The target is a GIY-YIG domain-containing protein.

Target sequence: MPDPATYRPAPGSIPVEPGVYRFRDAHGRVIYVGKAKSLRSRLTSYFADVAHLHPRTRQMVTTAAKVEWTVVNTEVEALQLEYNWIKEFDPRFNVRYRDDKSYPALAVTLNEEFPG

Starting binder: SALERLKKLVKEVLNGYLKGSMDEDEAVDLILQDLAEVFIIYRSQILEIERALRKAIEKMKSAKGVSIRYENGIAYIRFSPNIEIFFPVKPKNQ

In silico complex, binder last:
Amino acid sequence: MPDPATYRPAPGSIPVEPGVYRFRDAHGRVIYVGKAKSLRSRLTSYFADVAHLHPRTRQMVTTAAKVEWTVVNTEVEALQLEYNWIKEFDPRFNVRYRDDKSYPALAVTLNEEFPG
Amino acid sequence: SALERLKKLVKEVLNGYLKGSMDEDEAVDLILQDLAEVFIIYRSQILEIERALRKAIEKMKSAKGVSIRYENGIAYIRFSPNIEIFFPVKPKNQ
């Protein structure tokens, strides 16, 4: 399995802006796509302590041999680009989301109850 | 059952977050992956689910009270007695 240190980007080379990133294996296949509010914060976290990553995350990072990214301007742009790359590459470590042109009304709420 | 397995996986992630072994971004990503193994997640829902997850996990202090249920086309994740999120979904493979 590749050692993540062999492909770890220098932290100063990673932009602080929001963006979308993708991990590739040694054969050039995209195996994971993600998005981040800060590319530097998110990408640094993958490499800071690989042995203590969650097992699923560690499996992806230790399977990869390259990571690359692009900066975006907004969360919506990040989601769109992430979706397009997932659809294009079918990365084995990503789950698939459904695309819909007309989506149901979303009701996402935090409930807080007073002591009764 | 699929919901019991989902609850176990989500609690594992949340415990890792609470003890500092992963950051909020990783926890949100992993929970969303766990949800998508059981439910069909629509692209239009992702930002709202992520925002709700972030708010819930920032407020929680323990994963002990975590429970997950599915009723009438709506998934509910209770993080504590006072913190619950919910969203419409369909079970996978139906």
């Amino acid at each position: 399995m590749p050692d993540p240190a062999t492909y770890r980007p220098a932290p100063g080379s990673i932009p602080v802006e929001p963006g979308v990133y993708r991990f590739r294996d040694a054969h050039g296949r995209v195996i994971y796509v993600g998005k981040a509010k800060s590319l530097r914060s998110r990408l640094t976290s993958y490499f800071a302590d690989v042995a203590h990553l969650h097992p699923r995350t560690r499996q992806m990072v230790t399977t990869a041999a390259k990571v690359e990214w692009t900066v975006v301007n907004t969360e919506v742009e990040a989601l769109q680009l992430e979706y397009n790359w997932i659809k294009e590459f079918d990365p084995r470590f990503n789950v698939r989301y459904r695309d819909d042109k007309s989506y149901p009304a979303l009701a996402v709420t935090l409930n807080e109850e007073f002591p009764g | 059952s699929a919901l019991e397995r989902l609850k176990k996986l989500v609690k594992e992630v949340l415990n890792g977050y609470l003890k500092g072994s992963m950051d909020e971004d990783e926890a949100v990503d992993l929970i969303l992956q766990d949800l998508a193994e059981v439910f069909i997640i629509y692209r239009s829902q992702i930002l709202e689910i992520e925002r709700a997850l972030r708010k819930a996990i920032e407020k929680m202090k323990s994963a002990k009270g975590v429970s997950i249920r599915y009723e009438n086309g709506i998934a509910y994740i209770r993080f504590s007695p006072n913190i619950e999120i919910f969203f419409p979904v369909k079970p996978k493979n139906q």

All structures and effects here are computed, and none has been measured in an experiment.

The first candidate is S21N, in a binder loop where Ser21 only grazes the target's His52. Binding-wise, the variant is predicted to be essentially unchanged, so the starting sequence remains the working design. Asn21 finds no lasting partner, which suggests that this position contributes little.

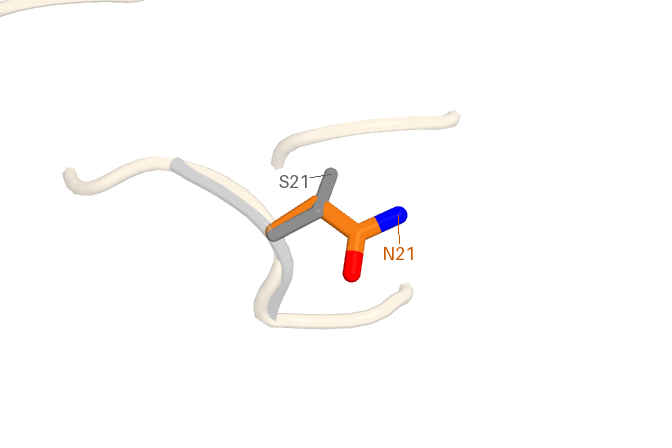
S21N, with the old side chain gray and the new one orange; target residues, blue in other close-ups, are too distant to be drawn. Each close-up shows one of several predicted models, with close polar atoms joined by dashes; a bond that most other predictions lack is treated as absent in the text.

N82H changes a loop residue that brushes the target's Asn111, Glu112 and Glu113. Here's what it does to this binder: predicted affinity stays about level. His82 also just skims that stretch of the target, probably too lightly to matter.

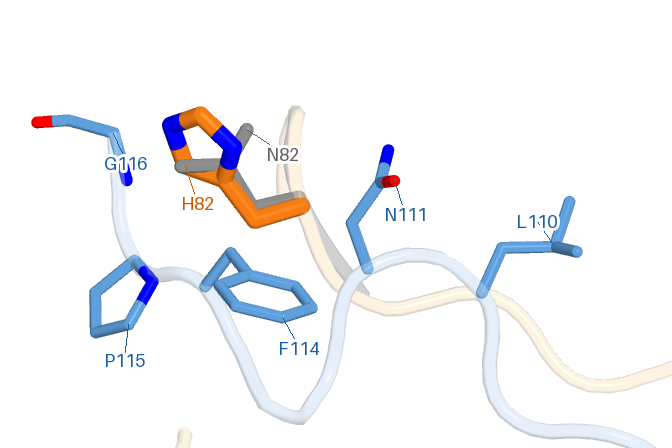
N82H beside target residues Leu110, Asn111, Phe114 and Pro115.

Q45R is in the binder's third helix, where Gln45 rests against the target's Leu106. It likely leaves complex formation unaffected. Arg45 gives up that packing for a hydrogen bond to the target backbone at Pro104, apparently an even trade.

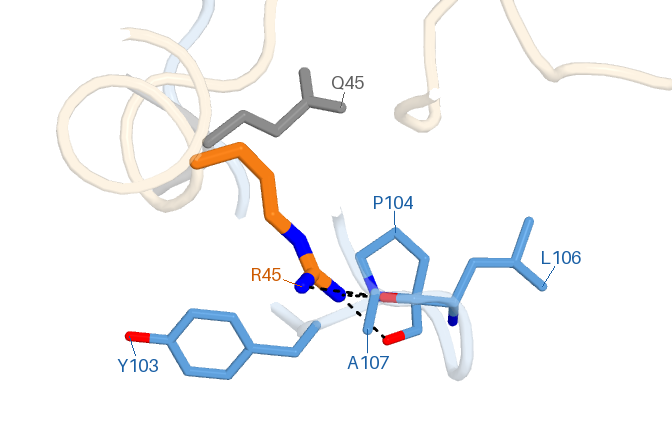
Q45R with target residues Tyr103, Pro104, Leu106 and Ala107.

In the same helix, L47R replaces a leucine lying against the target's Glu75 and Leu79. Predicted binding is impaired. The variant cannot be placed reliably on the target, so its contacts are unknown. Arginine might look like a partner for that glutamate, but the spot probably needs leucine's nonpolar surface.

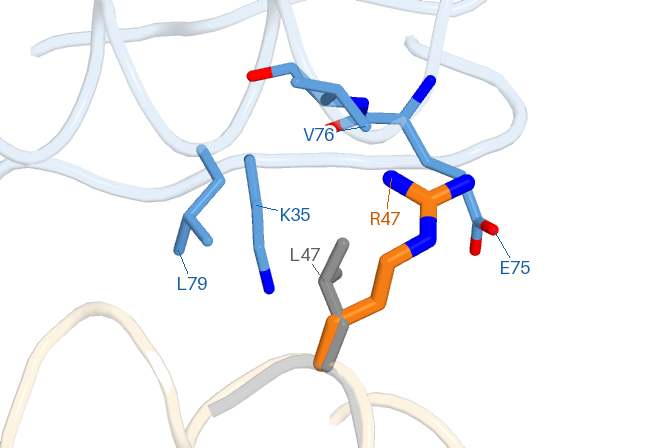
L47R overlaid on the earlier pose, near target residues Lys35, Glu75, Val76 and Leu79.

D34W, in the second helix, swaps an aspartate that forms a salt bridge with the target's Arg56. The computed affinity holds about steady. Trp34 leans on the target's His54, while the binder's Glu37 takes over the bridge. That may offset the contacts lost by binder residues Met22, Asp23 and Asp25.

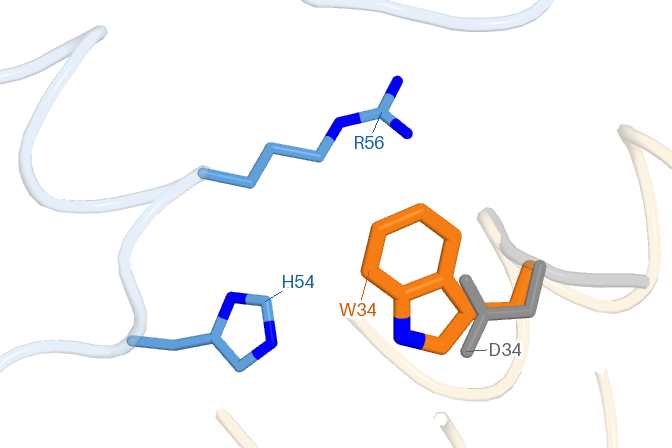
D34W with the target's His54 and Arg56.

I41S sits in the loop between those helices. Ile41 packs against the target's Tyr97 and makes a backbone-to-backbone hydrogen bond with its Arg98. The mutation likely disfavors complex formation strongly, and no trustworthy pose emerges. Serine could make the same backbone bond, so my inference is that isoleucine's hydrophobic bulk holds the loop in place.

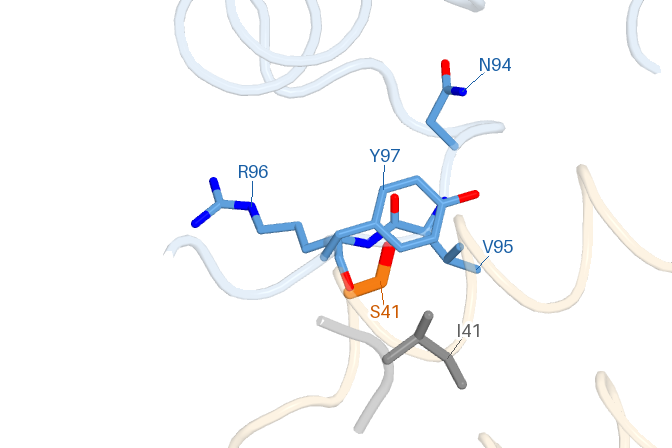
I41S overlaid on the earlier pose, beside target residues Asn94 through Tyr97.

E84S is in the third strand, where Glu84 lightly touches the target's Thr109, Leu110 and Asn111. Binding-wise, the prediction is about the same. Binder residues Ser84 and Phe86 gain backbone hydrogen bonds to the target's Asn111 and Thr109, respectively, and the binder's Phe87 meets the target's Val108. The contacts don't explain why this brings no gain. The working design is still the original.

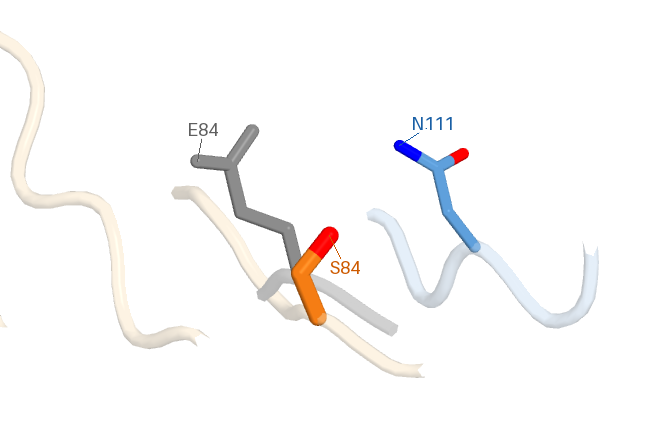
E84S next to the target's Asn111.

Along that strand, F86K replaces a phenylalanine resting on the target's Thr109. Here's what it does: it raises predicted affinity, and the candidate becomes the working design. Lys86 keeps the packing and adds a backbone hydrogen bond to Thr109, while the binder's Ile49 and Phe87 reach the target's Val108. A flexible, polar side chain may let the strand settle better, although similar contacts appear with E84S to no benefit.

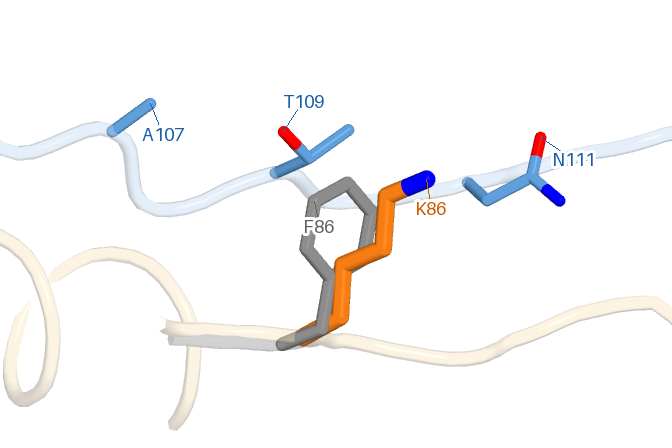
F86K with target residues Ala107, Thr109 and Asn111.

Y42E returns to the loop between the helices, where Tyr42 lies against the target's Arg98 and Asp100. It likely disfavors complex formation. Glu42 forms a salt bridge with Arg98 and touches the target's Tyr103, but it also puts a negative charge near Asp100, and the binder's Arg43 loses its bridge to the target's Asp99. Repulsion and the missing ring plausibly outweigh the new pairing.

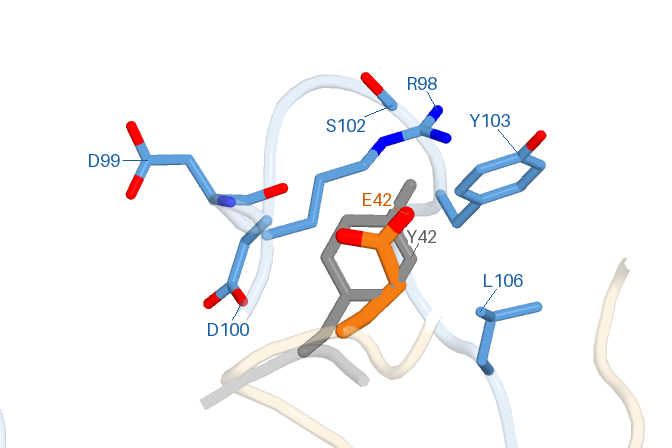
Y42E among target residues Arg98, Asp99, Asp100 and Tyr103.

Q45Y revisits the third-helix glutamine beside the target's Leu106. Modelled binding is roughly unchanged. Tyr45 hydrogen-bonds to the target backbone at Pro104 and Leu106 and touches its Val108. Meanwhile, binder residues Leu32 and Ala36 come off the target's Tyr97, which may cancel the benefit.

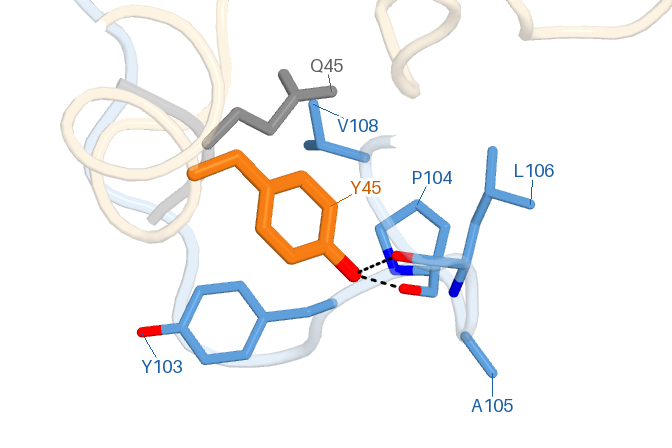
Q45Y with target residues Tyr103 through Leu106, and Val108.

Q33E changes a second-helix glutamine in contact with the target's Val95. This raises the binder's expected affinity, and it joins F86K in the working design. Glu33 keeps that contact and adds a hydrogen bond to the target's Tyr32 and a salt bridge to its Arg56. The likely advantage is a complementary charge delivered with almost no change in shape.

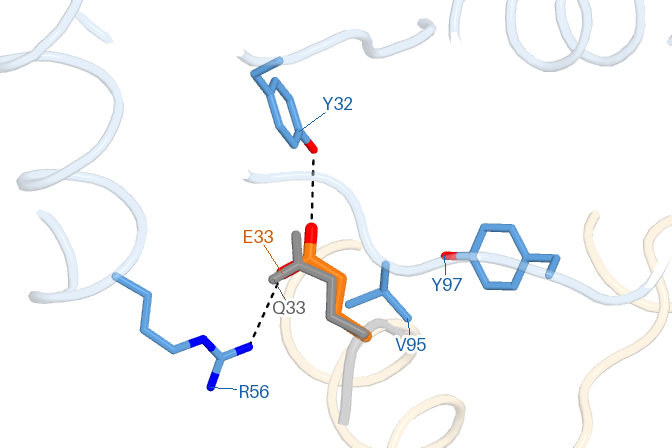
Q33E with target residues Tyr32, Arg56, Val95 and Tyr97.

L30F is one helical turn away. Leu30 nestles against the target's His54 and Arg56, and its backbone hydrogen-bonds to the latter. The mutation likely disfavors complex formation by a wide margin. Phe30 touches the target's His54 and Thr57, but the binder loses Glu33's bridge to Arg56 and Glu26's hydrogen bond to the His54 backbone. The ring seems too bulky for this polar network.

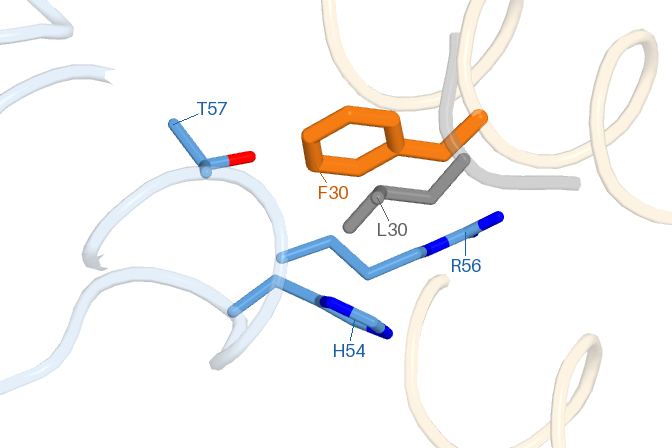
L30F against the target's His54, Arg56 and Thr57.

Y42W+R43A+E48V+R54D spans the connecting loop and third helix. Beforehand, Tyr42 touches the target's Arg98, Asp100 and Tyr103, and Arg43 engages its Tyr83, Asp99 and Arg98 backbone. Glu48 rests on the target's Val108, and Arg54 sits near its like-charged Lys37. Binding-wise, the variant is predicted to be severely impaired, with no dependable pose. Stripping away the Arg43 side chain may contribute, but these effects can't be separated.

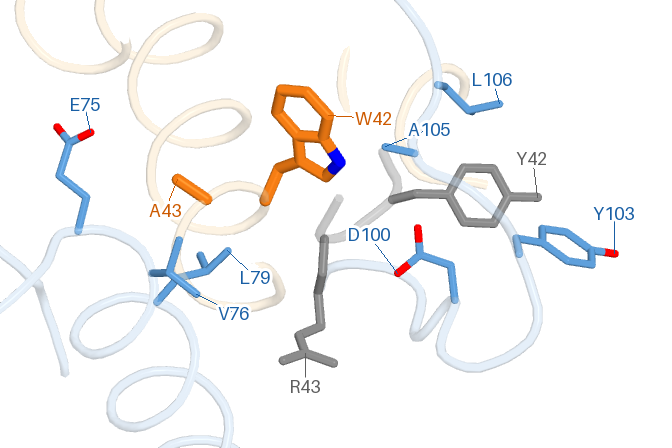
Y42W+R43A overlaid on the earlier pose, with target residues including Leu79, Asp100 and Tyr103.

G20D+L30R+R43K+N82D alters binder residues Leu30 and Arg43, with the contacts just described, and two loop positions. Gly20 has no stable partner, while Asn82 pairs with the target backbone at Glu113 and touches its Phe114. Together, the mutations sharply lower predicted affinity. The binder shifts: Arg30 only grazes the target's His54, Lys43 keeps the backbone bond but lies on the target's Tyr97, Asp82 meets its Pro115, and Asp20 stays free. A positive charge near the target's Arg56 is one suspect, though it isn't tested alone.

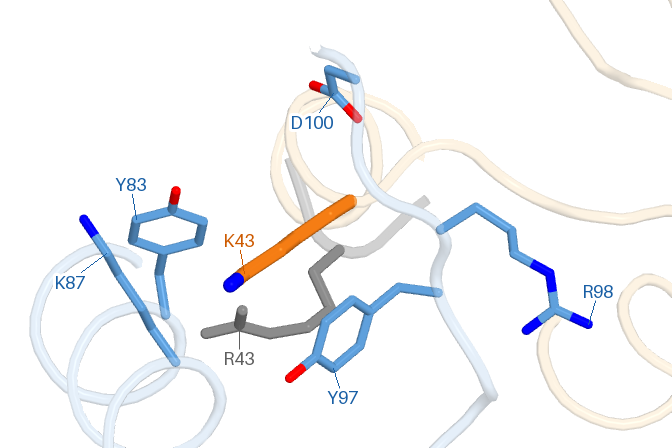
R43K with target residues Tyr83, Lys87, Tyr97, Arg98 and Asp100.

Y42S replaces the loop tyrosine that contacts the target's Arg98, Asp100 and Tyr103. It likely disfavors complex formation heavily. Ser42 still reaches the latter two but loses Arg98. Binder residues Leu32 and Ala36 also leave the target's Tyr97, and Glu33 loses its bond to the target's Tyr32. Taken with Y42E, this suggests that the ring supports packing beyond its own neighbors.

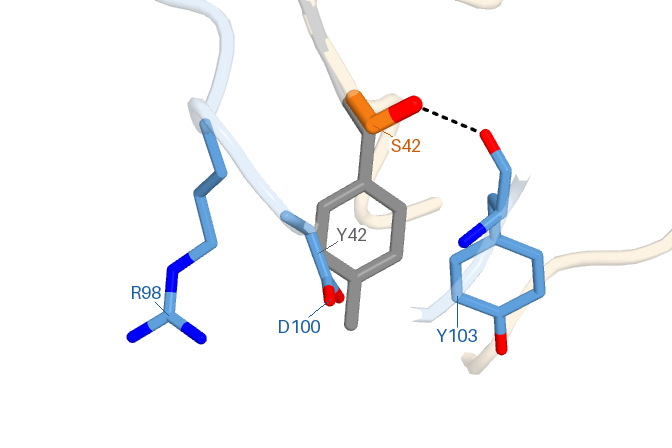
Y42S with the target's Arg98, Asp100 and Tyr103.

Next is S21N+R43Y+I85M+K92H. Ser21 skims the target's His52, and Arg43 engages its Tyr83, Arg98 and Asp99. Ile85, in the third strand, touches the target's Leu110, while loop residue Lys92 has no lasting contact. Predicted binding is improved, and the whole set enters the working design. Tyr43 gives up the salt bridge but keeps the backbone bond, settling among the target's Leu79, Tyr83, Tyr97 and Arg98. Met85 meets the target's Val108, and Asn21 and His92 remain peripheral. An aromatic ring plausibly suits that largely hydrophobic patch, but no candidate isolates its contribution.

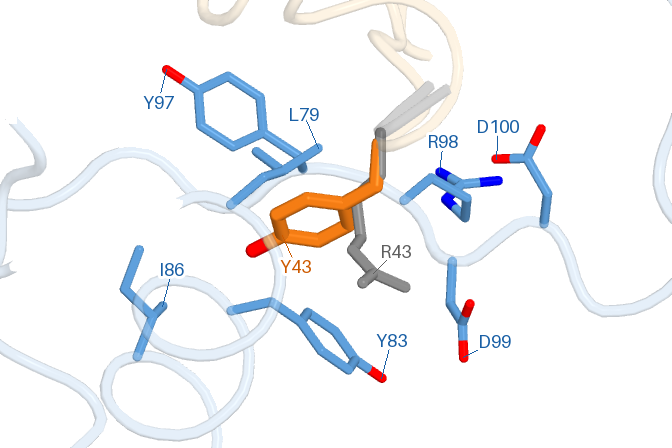
R43Y among target residues including Leu79, Tyr83, Tyr97 and Arg98.

L30Y+I40N+Y43D+E48A changes that new tyrosine and the leucine beside the target's His54 and Arg56. It also replaces loop residue Ile40, which lies on the target's Arg98, and Glu48, now just brushing its Leu106. Here's what the set does: it greatly lowers computed affinity. There is no reliable pose to inspect, but crowding at binder position 30 would echo L30F, and aspartate at 43 would put a charge against nonpolar surface.

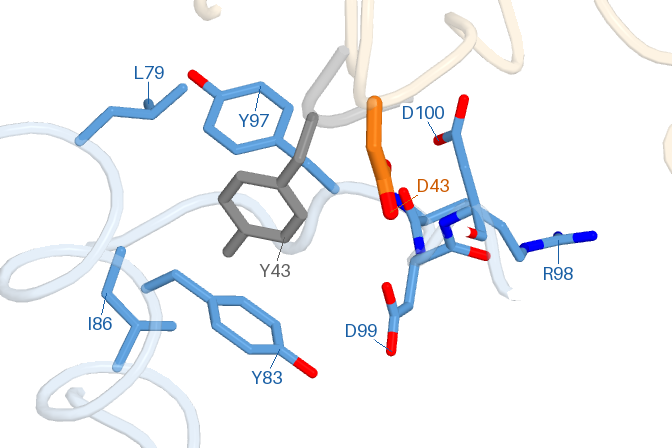
Y43D overlaid on the earlier pose, near target residues including Leu79, Tyr83 and Tyr97.

Y42E+Y43D+E50K+K86Y replaces both binder tyrosines around the target's Arg98. It also changes third-helix Glu50, salt-bridged to the target's Lys35, and Lys86, which now only grazes its Ala107. The combination likely disfavors complex formation strongly, and the binder's placement is uncertain. Lost aromatic packing and a lysine facing Lys35 are plausible causes, though only Y42E has been examined separately.

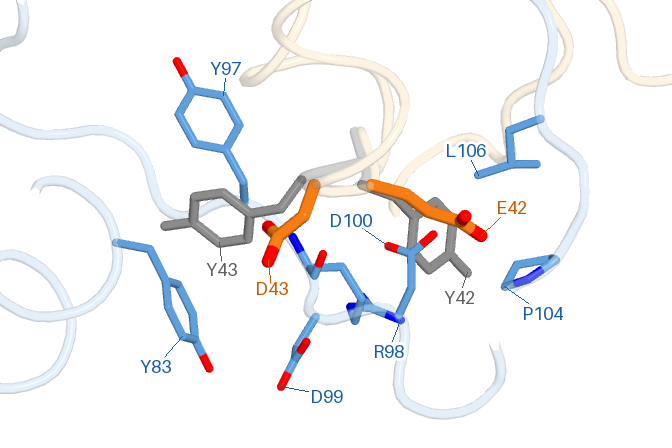
Y42E+Y43D overlaid on the earlier pose, with target residues including Tyr83 and Tyr97 through Asp100.

The best design overall carries S21N+Q33E+R43Y+I85M+F86K+K92H. It is predicted to bind far better than the starting binder, with a confidently modelled interface.

Final sequence: SALERLKKLVKEVLNGYLKGNMDEDEAVDLILEDLAEVFIIYYSQILEIERALRKAIEKMKSAKGVSIRYENGIAYIRFSPNIEMKFPVKPHNQ

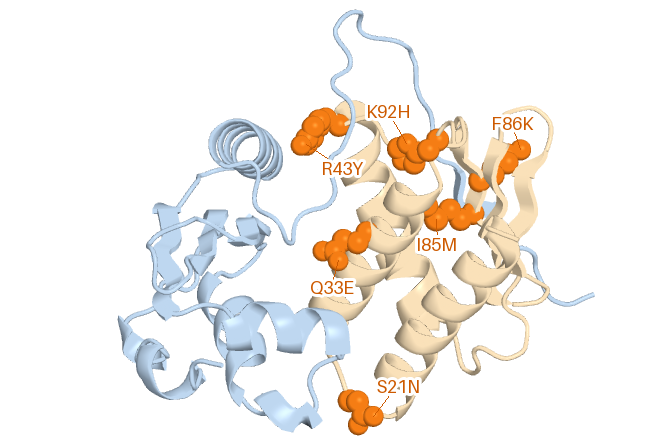
The final complex, with the target pale blue, the binder pale orange and the mutated side chains as orange spheres.

For this target, the predictions favor hydrophobic and aromatic side chains around its Leu79, Tyr83, Tyr97 and Arg98. On the binder, that means Ile41, Tyr42 and Leu47, each supported by single mutations, and probably Tyr43, whose evidence comes only from combinations. The backbones of binder residues 41 and 43 also hydrogen-bond to the target's Arg98.

Near the target's Arg56, the predictions favor a leucine-sized side chain at binder position 30 and glutamate at 33. Elsewhere, the binder's Glu50 and Arg51 complement the target's Lys35 and Glu75. Lysine is preferred to phenylalanine at binder position 86, for less clear reasons.

The changes to avoid, on these predictions, are small polar residues at binder positions 41 and 42, a negative charge at 42, a positive charge at 47 and an aromatic ring at 30. Extra hydrogen bonds at positions 45 and 84 bring no clear predicted gain, so preserving the central packing comes first.